# Fitting a nanobody to a ferredoxin's mixed surface

A protein surface that mixes greasy side chains, exposed backbone and charges of both signs is an awkward thing to bind. A partner has to cover the nonpolar parts while compensating any polar group that it takes away from water. That was the problem facing a nanobody against the non-heme iron oxygenase ferredoxin subunit from an Anaerolineae bacterium.

Target sequence: MIQRIKVAKVHQVKPGQSRFVQVDGHAVALFNIDGIYFGLDNTCPHSRGPLSEGRLSGNKITCPWHGAQFEVPTGKCLAGPATEDVKTYSVHVENDSIFIEVP

Starting nanobody: QVQLVESGGGLVQAGGSLRLSCAASGSISGILFMGWYRQAPGKQRELVAAIHNNGNTYYADSVKGRFTISRDNAKNTVYLQMNSLKPGDTAVYYCNLRLRRGDRNYDYWGQGTQVTVSS

In silico complex, binder last:
Amino acid sequence: MIQRIKVAKVHQVKPGQSRFVQVDGHAVALFNIDGIYFGLDNTCPHSRGPLSEGRLSGNKITCPWHGAQFEVPTGKCLAGPATEDVKTYSVHVENDSIFIEVP
Amino acid sequence: QVQLVESGGGLVQAGGSLRLSCAASGSISGILFMGWYRQAPGKQRELVAAIHNNGNTYYADSVKGRFTISRDNAKNTVYLQMNSLKPGDTAVYYCNLRLRRGDRNYDYWGQGTQVTVSS
Repeated sequence: MIQRIKVAKVHQVKPGQSRFVQVDGHAVALFNIDGIYFGLDNTCPHSRGPLSEGRLSGNKITCPWHGAQFEVPTGKCLAGPATEDVKTYSVHVENDSIFIEVP
Repeated sequence: QVQLVESGGGLVQAGGSLRLSCAASGSISGILFMGWYRQAPGKQRELVAAIHNNGNTYYADSVKGRFTISRDNAKNTVYLQMNSLKPGDTAVYYCNLRLRRGDRNYDYWGQGTQVTVSS
């Protein structure tokens, strides 16, 4: 039912970086915030902009298309034009490999 | 149908410690994360710490090494152990719980507990 799929090595996503990954048909934005990894749906709920290509500042990601802002650890929408939160994915690190849980 | 009750706030001298508790009651299956936010006068509410269902934790830079979030699954309670408190930690602390049911997320917030750190 729930799968854990390897998507990257820890050195491939350095602190302050984000990376697009495709995980069993799910488009995920993977973020490294101070050595802790978080995953959000890569599709901004406003106009489907790619969150992995946005600006990561602290724990906030700003969508590159219209500037909607989200709290990365929780997916909560912090600033419009988006009005909806972003789906989160569980991220695990084992033996320098990064895994994402998908249904 | 979910209630969160914070406790453990109060007045403490700089360098002291407090432990906040947040007890969840009601229909609480499907937890995605529990966490603590704080809001100081004149400032925006900020995420302080979160603990996700998979056990991953997040801490704001301003509290790393001093604060520890933990969860007691049997009591459906999340804790924030706050050590080496500074006047800048003065704020109202709010517990947050997010549930997922089907396709929908539900956020619940506590009423807040005041933490005041005197110099």

All structures and effects on binding described here were computed, with nothing measured at the bench. Each candidate was made from the best design so far, and only improvements were carried forward. Residues are numbered sequentially along each chain, without an antibody numbering scheme.

## Asparagine 54 to histidine

Changing asparagine 54 to histidine, in the binder's CDR2 loop, made predicted binding much weaker. Asn54 had hydrogen-bonded to the backbone of target Val91. The candidate had no reliable bound structure, but a bulkier ring may have been unable to reproduce that bond.

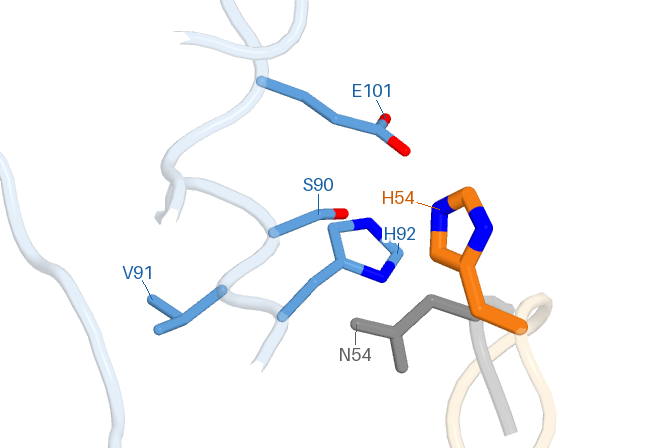
Asparagine 54 to histidine, overlaid on the earlier pose near target Val91 and His92, with the old side chain gray, the new one orange and target residues blue. The close-ups each come from a single predicted structure, whose polar contacts are dashed; the text goes by what most predictions agree on, which may be fewer bonds.

## Tyrosine 58 to phenylalanine, aspartate 107 to asparagine

With tyrosine 58 to phenylalanine and aspartate 107 to asparagine swapped in, the nanobody ended up a far weaker predicted binder. In CDR2, Tyr58 had hydrogen-bonded to target Asn59, while in CDR3, Asp107 had formed a salt bridge with target Lys76. Losing either the hydroxyl or the charge could explain why no convincing complex emerged.

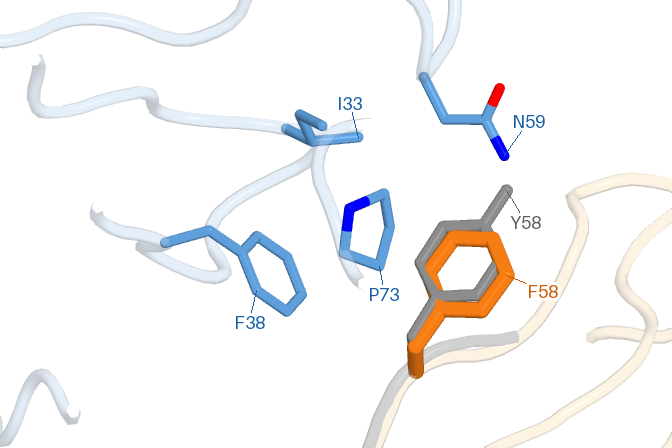
Tyrosine 58 to phenylalanine, overlaid on the earlier pose beside target Asn59 and Pro73.

## Histidine 52 to tyrosine, arginine 98 to lysine

As for histidine 52 to tyrosine with arginine 98 to lysine, the candidate was predicted to bind much worse. CDR2's His52 had touched target Phe38 and hydrogen-bonded to the Pro73 backbone. CDR3's Arg98 had reached both Asp85 and the Thr74 backbone on the target, which is harder for lysine's single amine. The new pose was uncertain, and neither edit could be singled out.

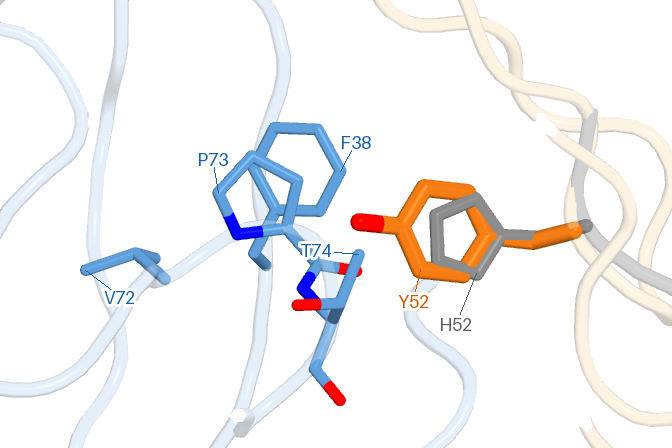
Histidine 52 to tyrosine, overlaid on the earlier pose near target Phe38 and Pro73.

## Arginine 98 to phenylalanine, aspartate 107 to asparagine

Relative to the starting design, arginine 98 to phenylalanine with aspartate 107 to asparagine greatly weakened the modelled association. The pair removed the charges that had met target Asp85 and Lys76, plausibly explaining why the binder could not be placed with confidence.

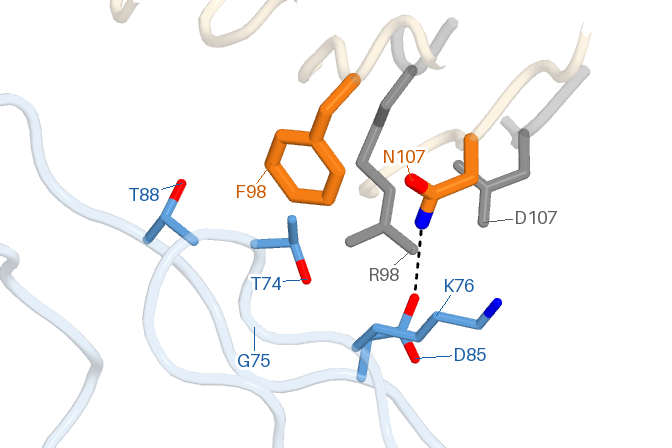
Arginine 98 to phenylalanine and aspartate 107 to asparagine, with target Thr74, Lys76 and Asp85.

## Aspartate 107 to glutamate

Aspartate 107 to glutamate made computed binding much weaker and left the pose unsettled. Glutamate kept the negative charge but added a carbon, suggesting that reach mattered for the salt bridge to target Lys76.

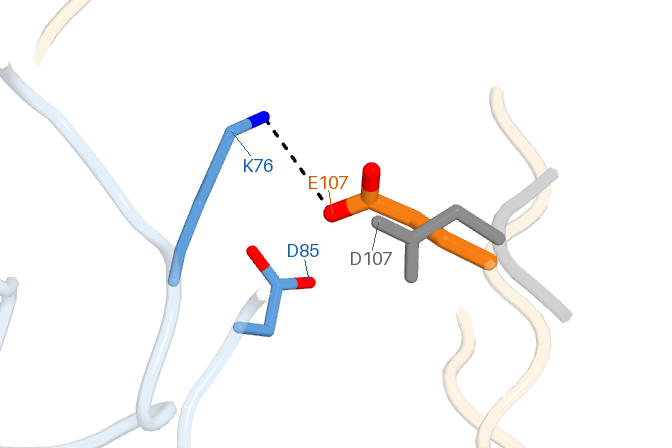
Aspartate 107 to glutamate, with target Lys76 and Asp85.

## Tyrosine 58 to lysine

Switching tyrosine 58 to lysine produced a much weaker predicted binder, with no dependable pose. The tyrosine had rested against target Asn59 and Pro73, and a flexible, charged chain was probably a poor substitute for its flat ring.

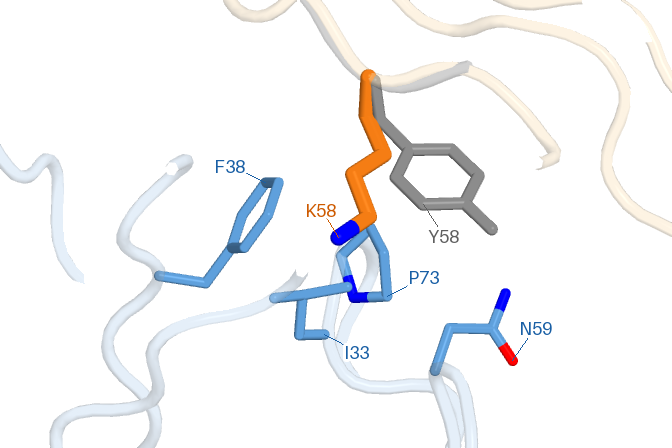
Tyrosine 58 to lysine, overlaid on the earlier pose beside target Asn59 and Pro73.

## Histidine 52 to phenylalanine, arginine 101 to valine

With histidine 52 to phenylalanine and arginine 101 to valine, the candidate was predicted to bind better and became the best design so far. Phe52 gave up histidine's backbone hydrogen bond but packed against both Phe38 and Pro73 of the target, natural partners for a nonpolar ring. Binder position 101, in CDR3, made no lasting contact before or after. Packing was therefore a plausible explanation, although the edits were not tested separately.

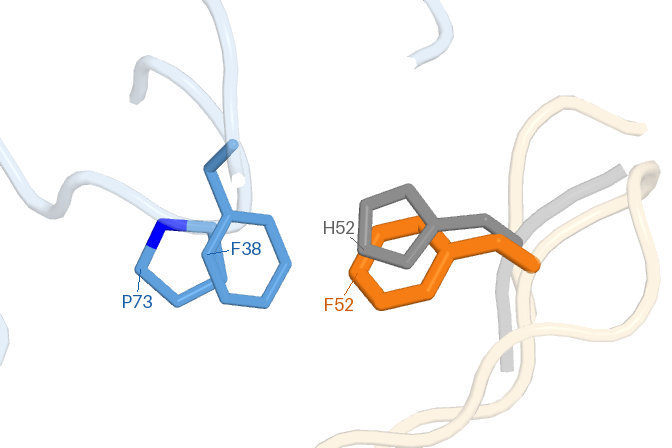
Histidine 52 to phenylalanine, with target Phe38 and Pro73.

## Asparagine 56 to glutamine

Compared with that new best, asparagine 56 to glutamine strengthened the predicted association and was kept. This CDR2 residue traded a hydrogen bond to the target's Val91 backbone for packing against target Ile36. The extra methylene may have helped it reach that nonpolar neighbor.

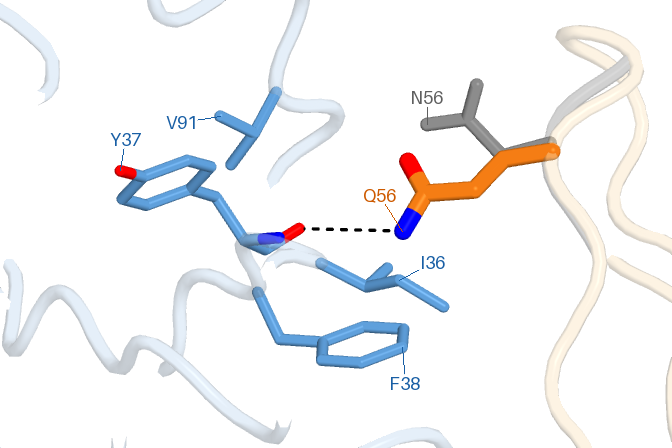
Asparagine 56 to glutamine, with target Ile36, Tyr37, Phe38 and Val91.

## Phenylalanine 33 to glycine, phenylalanine 52 to tyrosine

Together, phenylalanine 33 to glycine and phenylalanine 52 to tyrosine made expected binding much weaker. One edit deleted a CDR1 ring that had leaned on target Thr74, and the other added a hydroxyl to the ring beside target Phe38 and Pro73. Either could have hurt, and no trustworthy pose remained.

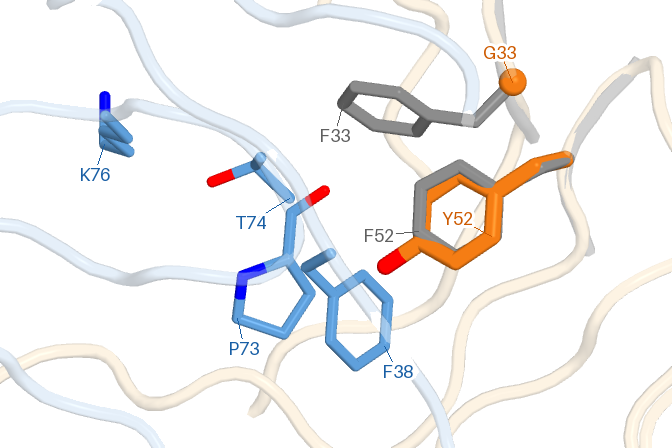
Phenylalanine 33 to glycine and phenylalanine 52 to tyrosine, with target Phe38, Pro73, Thr74 and Lys76.

## Isoleucine 31 to phenylalanine, threonine 57 to isoleucine

Introducing isoleucine 31 to phenylalanine and threonine 57 to isoleucine gave a stronger predicted binder, and both edits were carried forward. Before and after, position 31 in CDR1 had no stable contact, and position 57 in CDR2 only grazed target Ile36. Binder Arg100 also came near the similarly charged target Lys87. These contacts did not explain the gain.

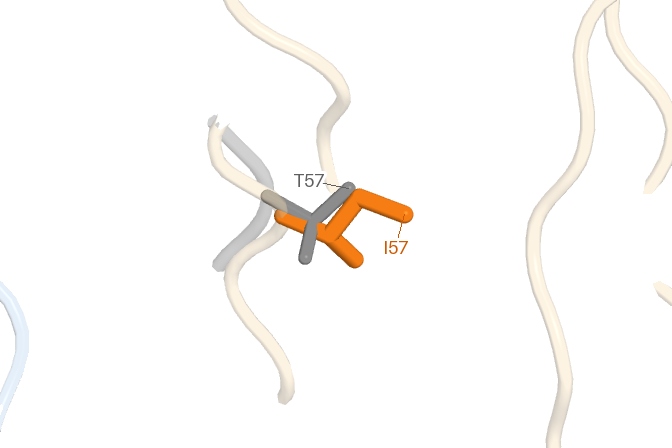
Threonine 57 to isoleucine, with no target residue close enough to draw.

## Phenylalanine 52 to tyrosine

As for phenylalanine 52 to tyrosine alone, the candidate was modelled as binding far worse. Packing against target Phe38, Pro73 and Thr74 gave way to a hydrogen bond with the Pro73 backbone. Binder Asn54 and Gln56 also lost their hydrogen bonds to the backbone of target Val91 and Tyr37, respectively. Accommodating one hydroxyl appeared to disturb the surrounding loop.

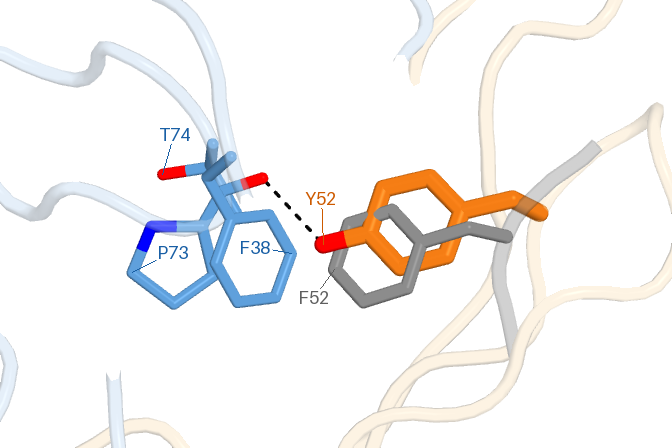
Phenylalanine 52 to tyrosine, with target Phe38, Pro73 and Thr74.

## Phenylalanine 52 to leucine, isoleucine 57 to leucine

Relative to the best design so far, phenylalanine 52 to leucine with isoleucine 57 to leucine weakened the computed association. Leu52 still met target Phe38 but missed Pro73 and Thr74, perhaps because it was too small to span them. Leu57 only brushed target Ile36, as isoleucine had. Binder Asn53 gained a hydrogen bond to target Ser90, while binder Gln56 lost its bond to the target backbone.

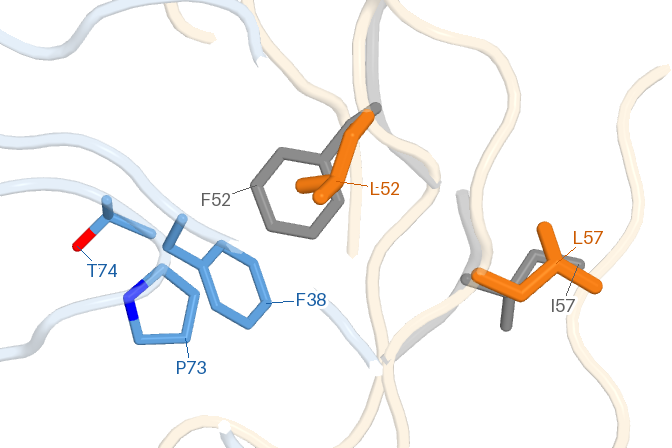
Phenylalanine 52 to leucine and isoleucine 57 to leucine, with target Phe38, Pro73 and Thr74.

## Tyrosine 58 to threonine

Tyrosine 58 to threonine made predicted binding much weaker. Threonine still touched target Pro73 but neither packed against nor hydrogen-bonded to target Asn59. A hydroxyl on a short side chain apparently could not stand in for the whole phenol.

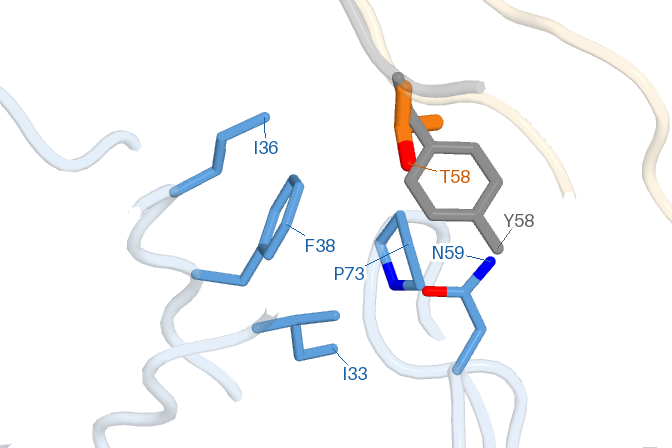
Tyrosine 58 to threonine, with target Phe38, Asn59 and Pro73.

## Isoleucine 57 to glycine, asparagine 96 to histidine

After isoleucine 57 to glycine and asparagine 96 to histidine, the nanobody ended up a weaker predicted binder. His96, in CDR3, kept the hydrogen bond to target Lys76 and added packing there. However, binder Phe33 lost contact with that lysine, and binder Gln56 lost its bond to target Tyr37. Histidine may have crowded its neighbor, or glycine, still barely reaching target Ile36, may have loosened CDR2.

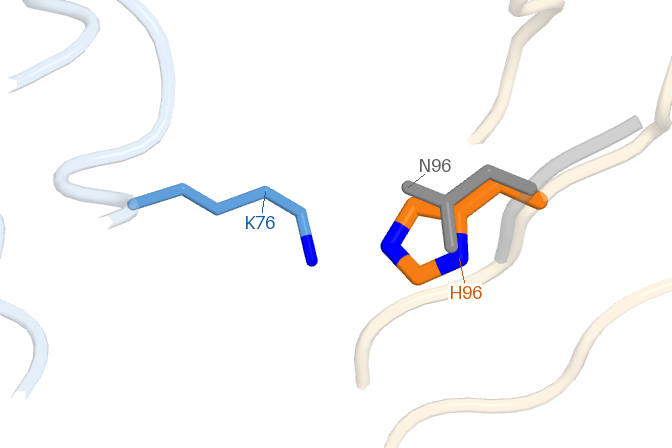
Asparagine 96 to histidine, with target Lys76.

## Glutamine 56 to isoleucine, asparagine 96 to arginine

With glutamine 56 to isoleucine and asparagine 96 to arginine, the candidate was expected to bind much worse. Isoleucine lacked the amide for bonding to the target's Tyr37 backbone, and arginine put a positive charge where Asn96 had bonded to target Lys76. Without a credible pose, both explanations remained tentative.

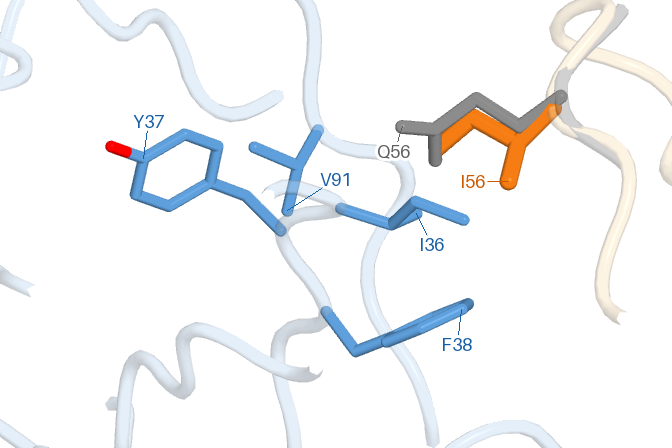
Glutamine 56 to isoleucine, overlaid on the earlier pose near target Ile36 and Tyr37.

## Phenylalanine 52 to leucine, tyrosine 58 to serine

Against the best design so far, phenylalanine 52 to leucine with tyrosine 58 to serine sharply weakened the predicted association. Leu52 again reached only target Phe38. Ser58 kept the hydrogen bond to target Asn59 and contact with Pro73, but stopped packing against Asn59.

Although the backbone of binder Tyr59 gained a bond to target Asn59, framework Leu47 lost target Pro73, and binder Asp107 lost its salt bridge. Hydrogen bonding seemingly could not make up for removing both rings.

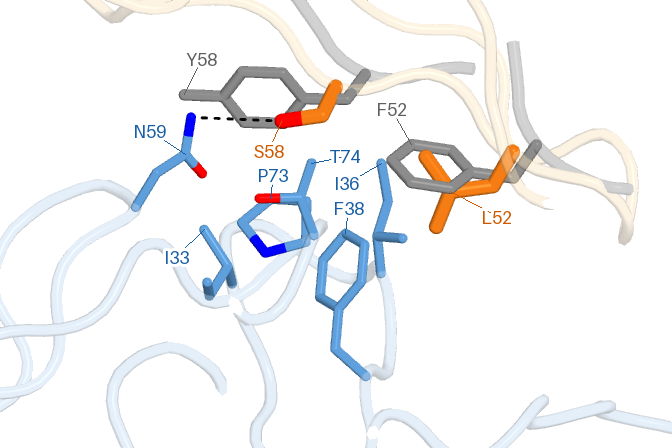
Phenylalanine 52 to leucine and tyrosine 58 to serine, with target Phe38, Asn59, Pro73 and Thr74.

## Arginine 98 to phenylalanine

Arginine 98 to phenylalanine made modelled binding weaker. On the target, arginine had paired with Asp85, bonded to the Thr74 backbone and lain against Lys76, whereas phenylalanine found no consistent partner. Those contacts probably outweighed any repulsion between the arginine and the lysine.

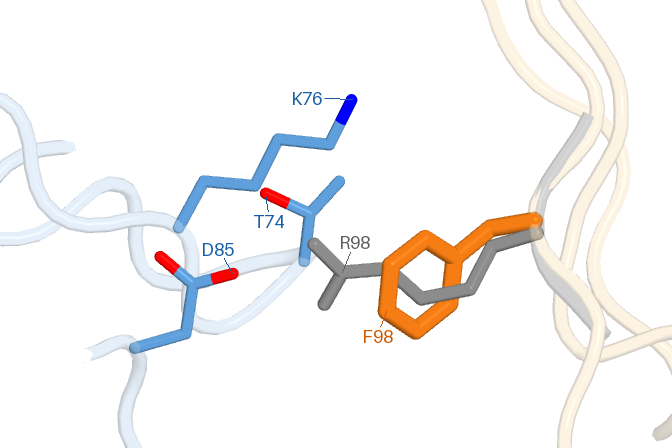
Arginine 98 to phenylalanine, with target Thr74, Lys76 and Asp85.

## The final design and what the target favored

The best design overall combined isoleucine 31 to phenylalanine, histidine 52 to phenylalanine, asparagine 56 to glutamine, threonine 57 to isoleucine and arginine 101 to valine. It was predicted to bind far better than the start, through a confidently modelled interface.

Final sequence: QVQLVESGGGLVQAGGSLRLSCAASGSISGFLFMGWYRQAPGKQRELVAAIFNNGQIYYADSVKGRFTISRDNAKNTVYLQMNSLKPGDTAVYYCNLRLRVGDRNYDYWGQGTQVTVSS

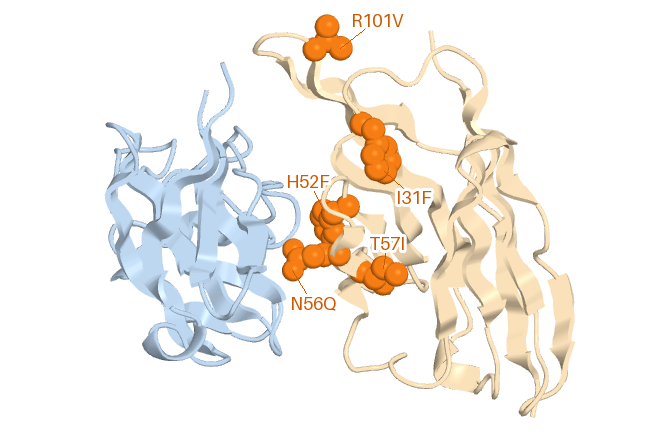
The final complex, with the target pale blue, the binder pale orange and side chains that differ from the start as orange spheres.

The predictions favored aromatic rings around target Pro73: phenylalanine at binder position 52, also covering target Phe38 and Thr74, and tyrosine at 58, reaching target Asn59. Nearby, they favored the amides of binder Asn54 and Gln56 for bonding to the target backbone.

At the charged patch, they favored binder Arg98 opposite target Asp85, with the short, acidic Asp107, neutral Asn96 and aromatic Phe33 gathered around target Lys76. The binder's framework contributed too, though it was never varied: Tyr37 and Leu47 met target Glu71, and Lys64 paired with target Asp34.

Among single edits, the predictions argued against adding a hydroxyl at 52, placing histidine at 54, removing the ring at 58, putting phenylalanine at 98 or lengthening the acid at 107. Even a chemically similar side chain could carry a large predicted cost, so size and reach appeared to matter alongside charge and polarity.